Side-chain choices for a minibinder against an Actinomycetota toxin

This site on an Actinomycetota toxin poses a mixed chemical problem: tryptophans and aliphatic side chains lie beside charged groups, so a binder has to cover greasy surface without stranding a charge. All structures and outcomes here are predictions, not measurements.

Target sequence: MGVVNDEPIILESAHRHGASEADMLHALRFATHHVSQSDDLVMFIGPDATGAPVEVGVVAWWGGELAVVHALRPARTKYLR

Starting binder, a helical design of 86 residues: SVSRVEHRAMTMILAAIAKELLGPEAGEKVYELGLAADPEHVAEDYRAVQEIKKNEPDPDERELKLATLLAKILRDLVAEYRAANQ

Mutations are always in the binder, and each mutant is made from and compared with the reference, the best design so far.

The first mutant has tyrosine in place of Leu22, which lies in helix 1 against target Leu11 and Trp61, and glutamine in place of Asp60, in helix 4 against target His17. The predicted effect on binding, judged against the reference, is a reduction. No reliable docked arrangement emerges, leaving the cause open.

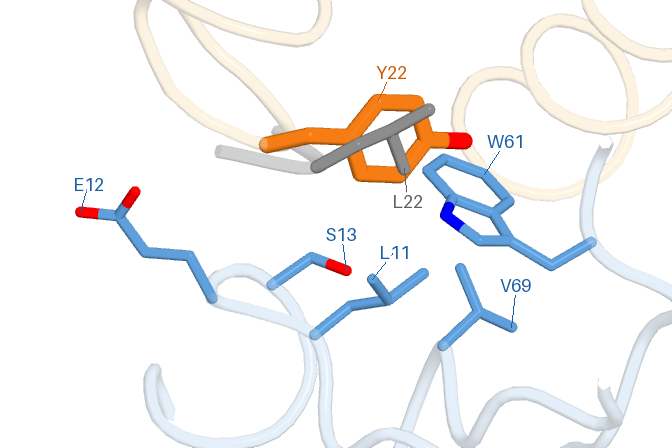
Tyrosine in place of Leu22 near target Leu11 and Trp61, with the old side chain gray, the new one orange and target residues blue. Throughout, dashed lines are the polar contacts of just the one model drawn; the discussion ignores those that don't recur across predictions.

Next comes serine in place of Glu63, a helix 4 residue salt-bridged to target Arg16. With this mutation, binding is expected to increase relative to the reference. Serine still touches Arg16 and now hydrogen-bonds to it, suggesting that a short polar group fits better than a long charged one. Ser63 is kept.

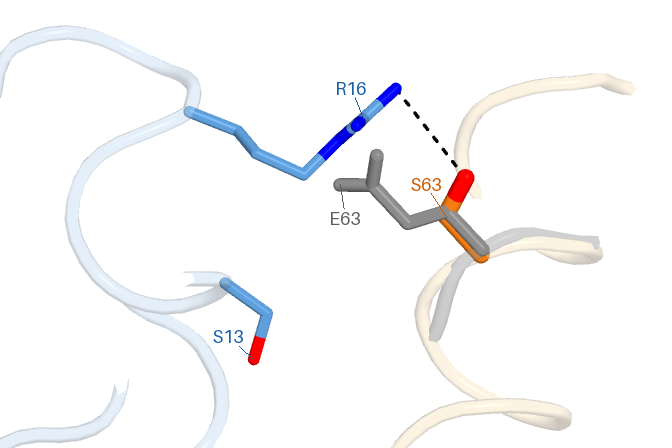
Serine in place of Glu63, beside target Ser13 and Arg16.

Lysine in place of Ala36, outside the interface in helix 2, accompanies threonine in place of Ala71, in helix 4 against target Val59 and Trp61. Predicted binding, given both, stays about level. Thr71 keeps those partners and Lys36 finds none, consistent with little change. Neither is carried forward.

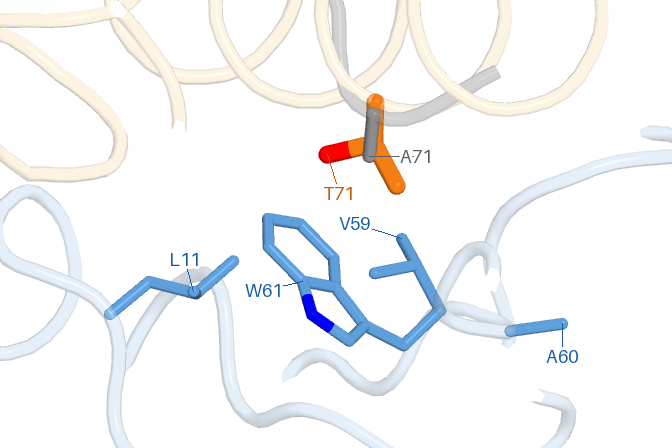
Threonine in place of Ala71, beside target Val59 and Trp61.

Helix 4 then takes histidine in place of Glu61, which pairs with target Arg76, and phenylalanine in place of Leu74, which rests on target Trp61 and Trp62. The modelled effect on binding is a large reduction. The binder cannot be placed reliably; a lost charge pair or crowding at the tryptophans could be responsible.

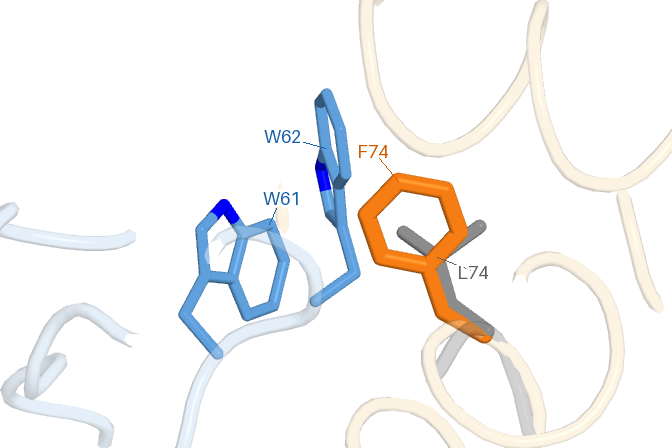
Phenylalanine in place of Leu74, overlaid on the earlier pose by target Trp61 and Trp62.

Another mutant has glutamine in place of Lys29, in helix 2 against target Trp62, and arginine in place of Thr68, in helix 4 against target Asp40 and Val59. With both present, binding is expected to decrease sharply. Docking becomes uncertain. Arginine may be too long here, though its effect is not isolated.

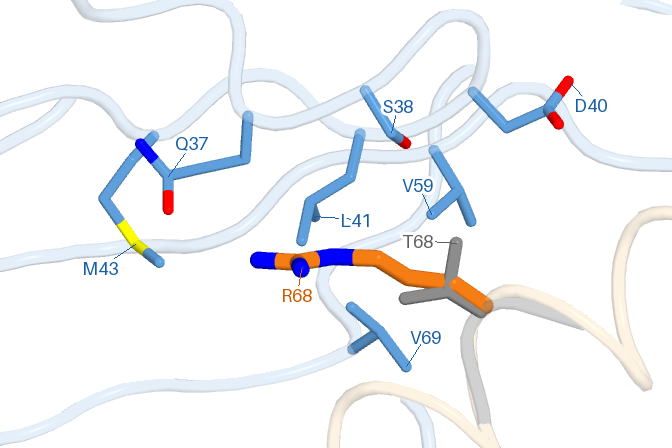
Arginine in place of Thr68, overlaid on the earlier pose by target Asp40, Leu41 and Val59.

Isoleucine in place of Asp60, which touches target His17, comes with serine in place of Ala67, which grazes target Ser13 and Val69 from helix 4. Computed binding, given this pair, rises. Ile60 meets target Leu72, while Ser67 hydrogen-bonds to Ser13 and sits against Val69. Elsewhere, binder Glu20 and Glu61 gain salt bridges to target Arg16 and Lys78 respectively, though binder Ala71 leaves target Val59. The greasy contact, the hydroxyl or the resettled interface could each contribute. Both mutations are kept.

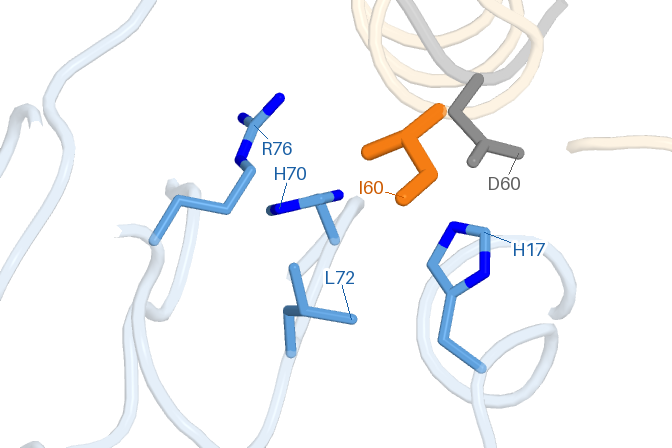
Isoleucine in place of Asp60, near target His17 and Leu72.

Helix 1 receives asparagine in place of Leu21, which touches target Ser13 and Arg16 and bonds to Ser13 through its backbone, and phenylalanine in place of Leu22, which touches target Trp61. The effect on predicted binding is a reduction. Asn21 hydrogen-bonds to Arg16 and Phe22 also reaches target Leu11, Ser13 and Val69, but binder Glu20 and Ser63 lose their bonds to Arg16, and binder Ala26 leaves Trp61. The new contacts apparently fail to repay those displaced.

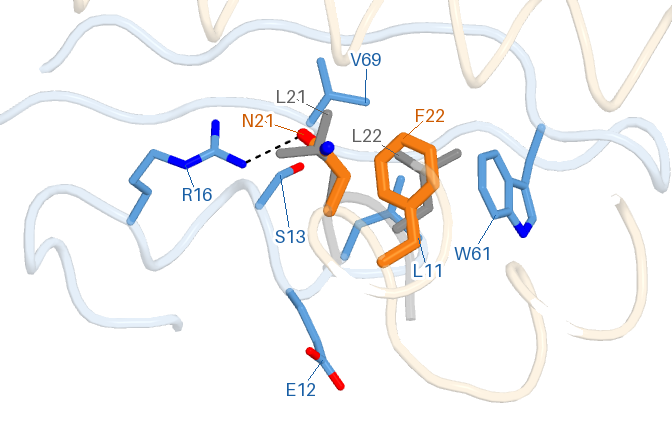
Asparagine in place of Leu21 and phenylalanine in place of Leu22, near target Ser13, Arg16 and Trp61.

Now helix 4 has tryptophan in place of Arg75 and leucine in place of Val78. Both original residues touch target Trp62; the arginine also lies along target Trp61, pairs with target Asp40 and hydrogen-bonds to the backbone of target Ala60. With these mutations, binding is expected to fall far below the reference. No convincing complex forms, plausibly because tryptophan cannot replace arginine's charge, although Leu78 may contribute.

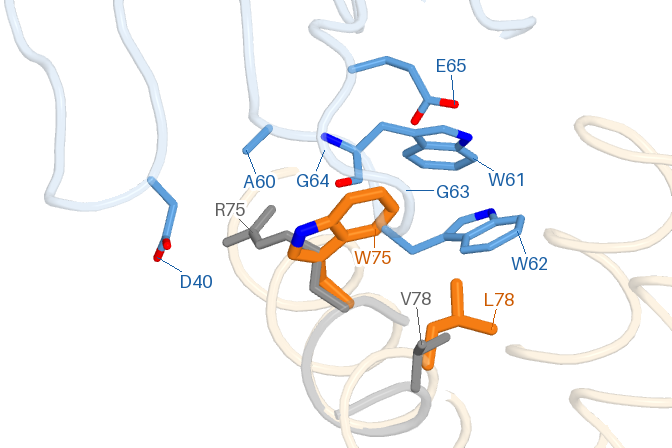
Tryptophan in place of Arg75 and leucine in place of Val78, overlaid on the earlier pose by target Asp40 and Trp62.

Tyrosine in place of Ala9, a helix 1 residue without steady target contact, joins valine in place of Thr68, which touches target Asp40. Modelled binding, given these changes, drops. Tyr9 finds no partner, Val68 lies against target Leu41 and Val59, and binder Lys72 loses Asp40. Threonine's hydroxyl may suit this acidic neighbour better than a methyl does.

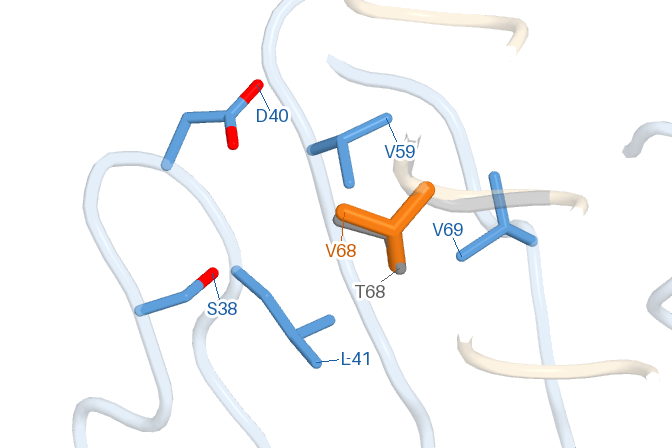
Valine in place of Thr68, near target Asp40, Leu41 and Val59.

The next helix 4 pair is lysine in place of Ser63, hydrogen-bonded to target Arg16, and isoleucine in place of Lys72, which lies against target Asp40. The computed effect on binding is a large reduction. No dependable placement results. Adding positive charge beside arginine and removing it beside aspartate could both hurt.

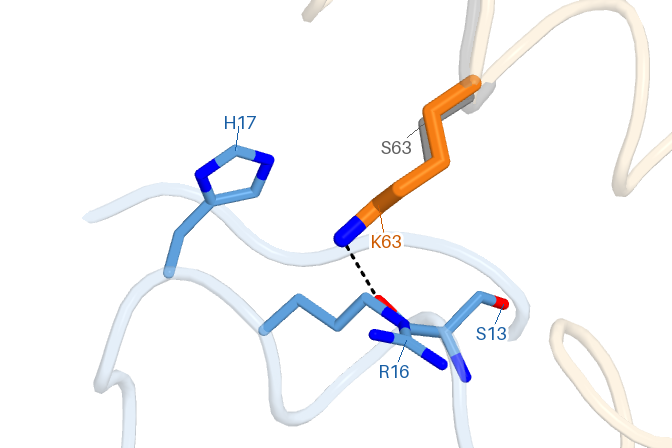
Lysine in place of Ser63, near target Ser13, Arg16 and His17.

Glutamate in place of Arg75 alters only the residue linking target Asp40, Ala60, Trp61 and Trp62. With this single mutation, binding is expected to decrease greatly. The binder no longer docks convincingly, probably because an attraction to Asp40 becomes a repulsion and glutamate cannot donate the hydrogen bond to Ala60.

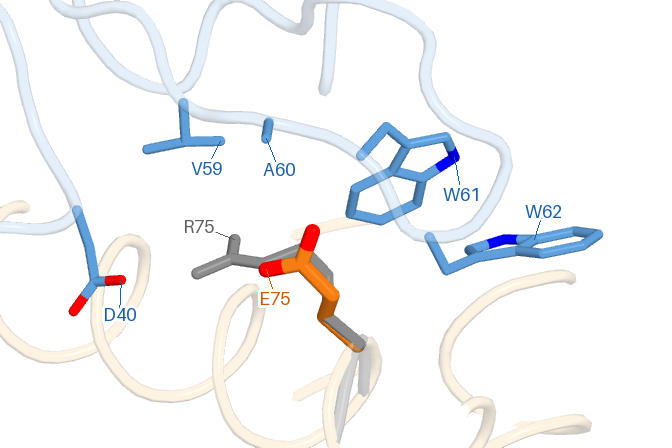
Glutamate in place of Arg75, overlaid on the earlier pose by target Asp40 and Ala60.

Lysine in place of Ala36 returns, now with lysine in place of Gln50 in helix 3; neither original residue steadily touches the target. Predicted binding, given the two lysines, rises. They make no lasting contact either, so the interface does not explain the gain, though overall charge or helix stability might. Both are kept.

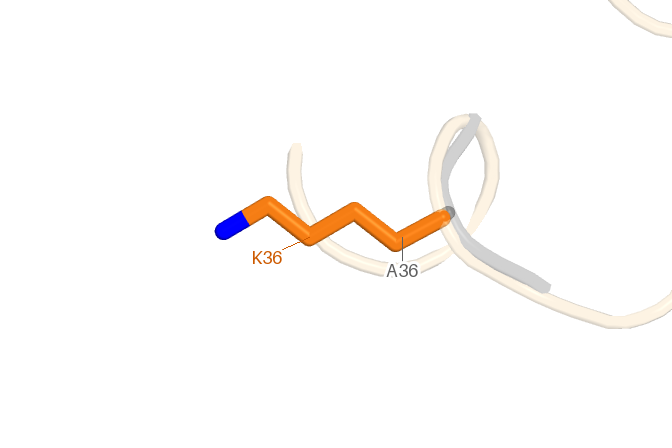
Lysine in place of Ala36, with no target residue close enough to draw.

Tyrosine in place of Lys29, which rests on target Trp62, is combined with tryptophan in place of Ser63, which now only brushes target Arg16. The expected effect on binding is a large reduction. The docking is unresolved, but the result fits a preference for small residues at binder position 63, without clearing Tyr29.

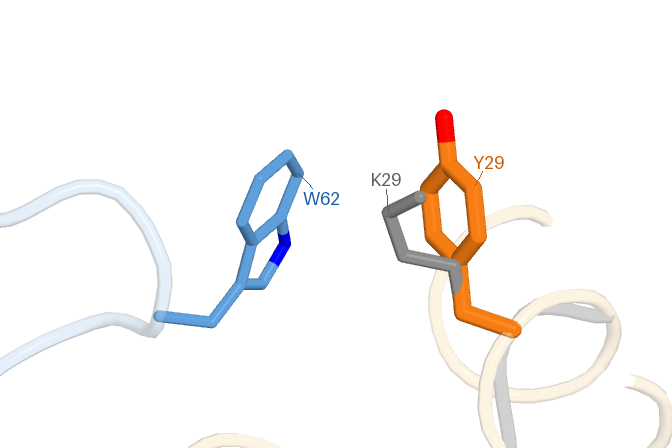
Tyrosine in place of Lys29, overlaid on the earlier pose by target Trp62.

Another mutant carries tyrosine in place of Leu21, the neighbour of target Ser13 and Arg16, and leucine in place of Arg82, which skims target Trp62 from helix 4. Once both are included, binding is expected to decrease. Tyr21 preserves the backbone bonds, Leu82 has no steady partner, and binder Ser67 loses its bond to Ser13, perhaps nudged away by the ring.

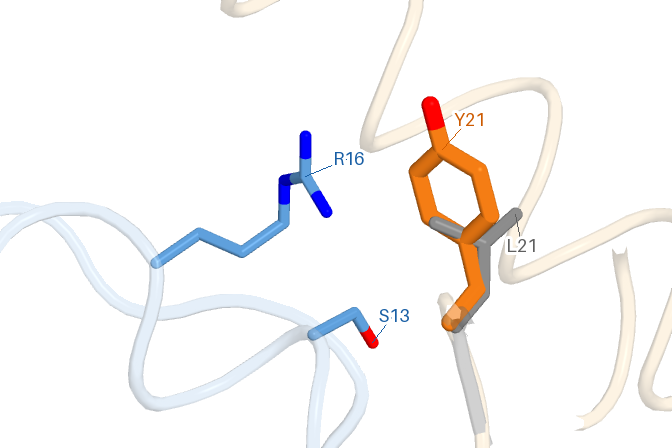
Tyrosine in place of Leu21, beside target Ser13 and Arg16.

Methionine in place of Thr68, against target Asp40 and Val59, goes with phenylalanine in place of Ala71, against target Trp61. Computed binding, given both, drops steeply. Met68 adds target Leu41 and Phe71 adds target Asp40, Val59 and Ala60, yet binder Ala26, Leu64 and Ser67 lose their links to target Trp61, Met43 and Ser13 respectively. The bulk may prop the surfaces apart.

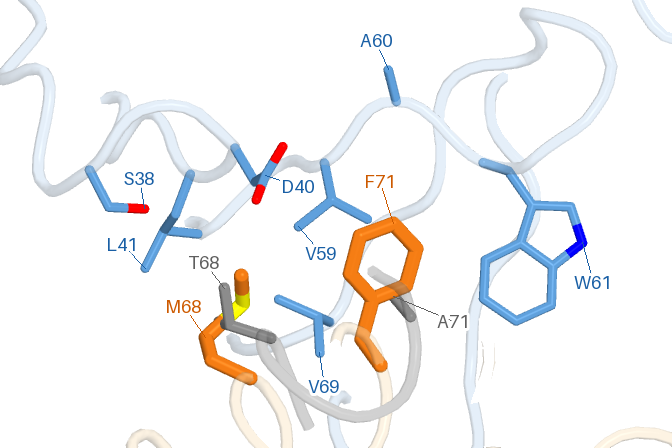
Methionine in place of Thr68 and phenylalanine in place of Ala71, near target Asp40, Val59 and Trp61.

Tryptophan goes in place of both Leu22 and Lys29, which touch target Trp61 and Trp62 respectively. The predicted effect on binding is a large reduction. Trp29 keeps its partner and Trp22 spreads onto target Leu11, Val59 and Val69. Binder Glu20 trades its salt bridge with target Arg16 for a backbone hydrogen bond, binder Ala26 leaves Trp61, and binder Ser67 loses its bond to target Ser13. Extra bulk again seems to disturb the fit.

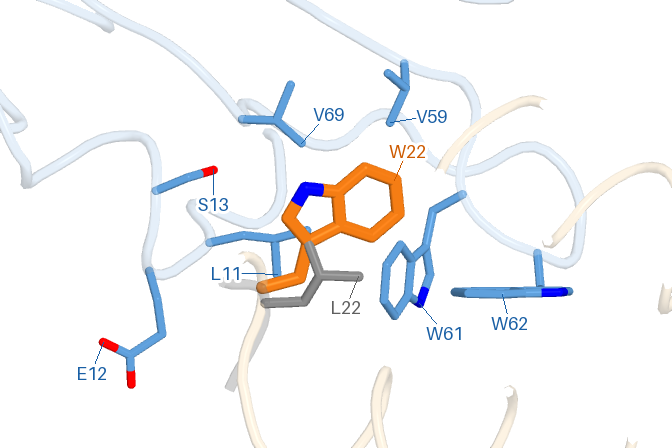
Tryptophan in place of Leu22, near target Leu11, Val59, Trp61 and Val69.

Tryptophan in place of Leu74 comes with tyrosine in place of Arg75. Both original residues lie against target Trp61 and Trp62, with the arginine also holding target Asp40 and Ala60. With this pair, binding is expected to decrease sharply. No trustworthy arrangement appears; losing arginine could suffice, so the role of Trp74 is unclear.

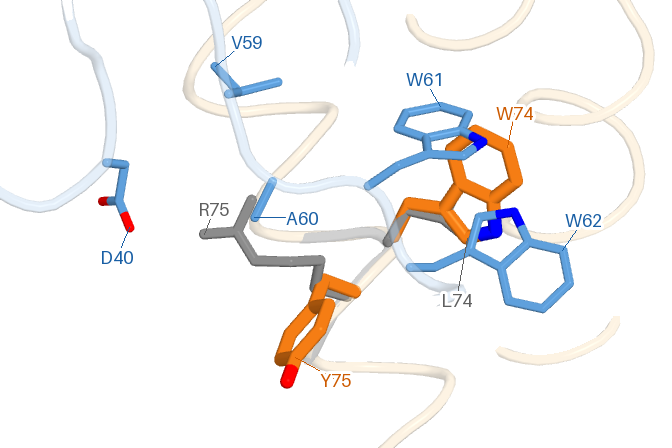
Tryptophan in place of Leu74 and tyrosine in place of Arg75, overlaid on the earlier pose by target Asp40, Trp61 and Trp62.

The best design overall carries Lys36, Lys50, Ile60, Ser63 and Ser67. It is predicted to bind far better than the start, with a confidently modelled interface.

Final sequence: SVSRVEHRAMTMILAAIAKELLGPEAGEKVYELGLKADPEHVAEDYRAVKEIKKNEPDPIERSLKLSTLLAKILRDLVAEYRAANQ

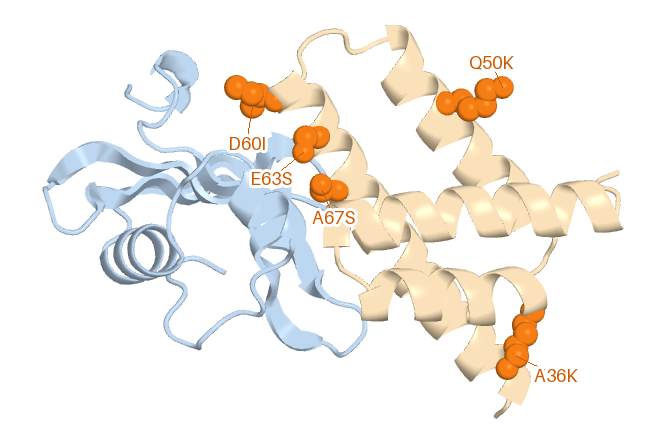
The whole final complex, with the target pale blue, the binder pale orange and side chains that differ from the start as orange spheres.

The predictions favor an interface carried mainly by binder helix 4. Its clearest requirement is Arg75, which ties target Asp40 and Ala60 to the tryptophan patch. Binder Leu22, Ala26, Lys29, Ala71, Leu74 and Val78 cover those tryptophans with nonaromatic side chains, while binder Leu64 covers target Leu41, Met43 and His70.

Around that core, they favor matched polar groups: binder Glu20 facing target Arg16, binder Glu61 facing target Arg76 and Lys78, and binder Thr68 and Lys72 beside target Asp40. The binder's Leu21 backbone and Ser67 hydroxyl hold target Ser13. Serine at binder position 63 is favored on its own, whereas Ile60 with Ser67, and Lys36 with Lys50, are supported only as pairs.

The predictions argue against replacing Arg75 and, on evidence from paired mutations, against aromatic rings at binder positions 21, 22, 29, 71 and 74 or long side chains at 63 and 68. Modest side chains that preserve the surrounding hydrogen bonds and salt bridges fare better than large ones that touch more of the target.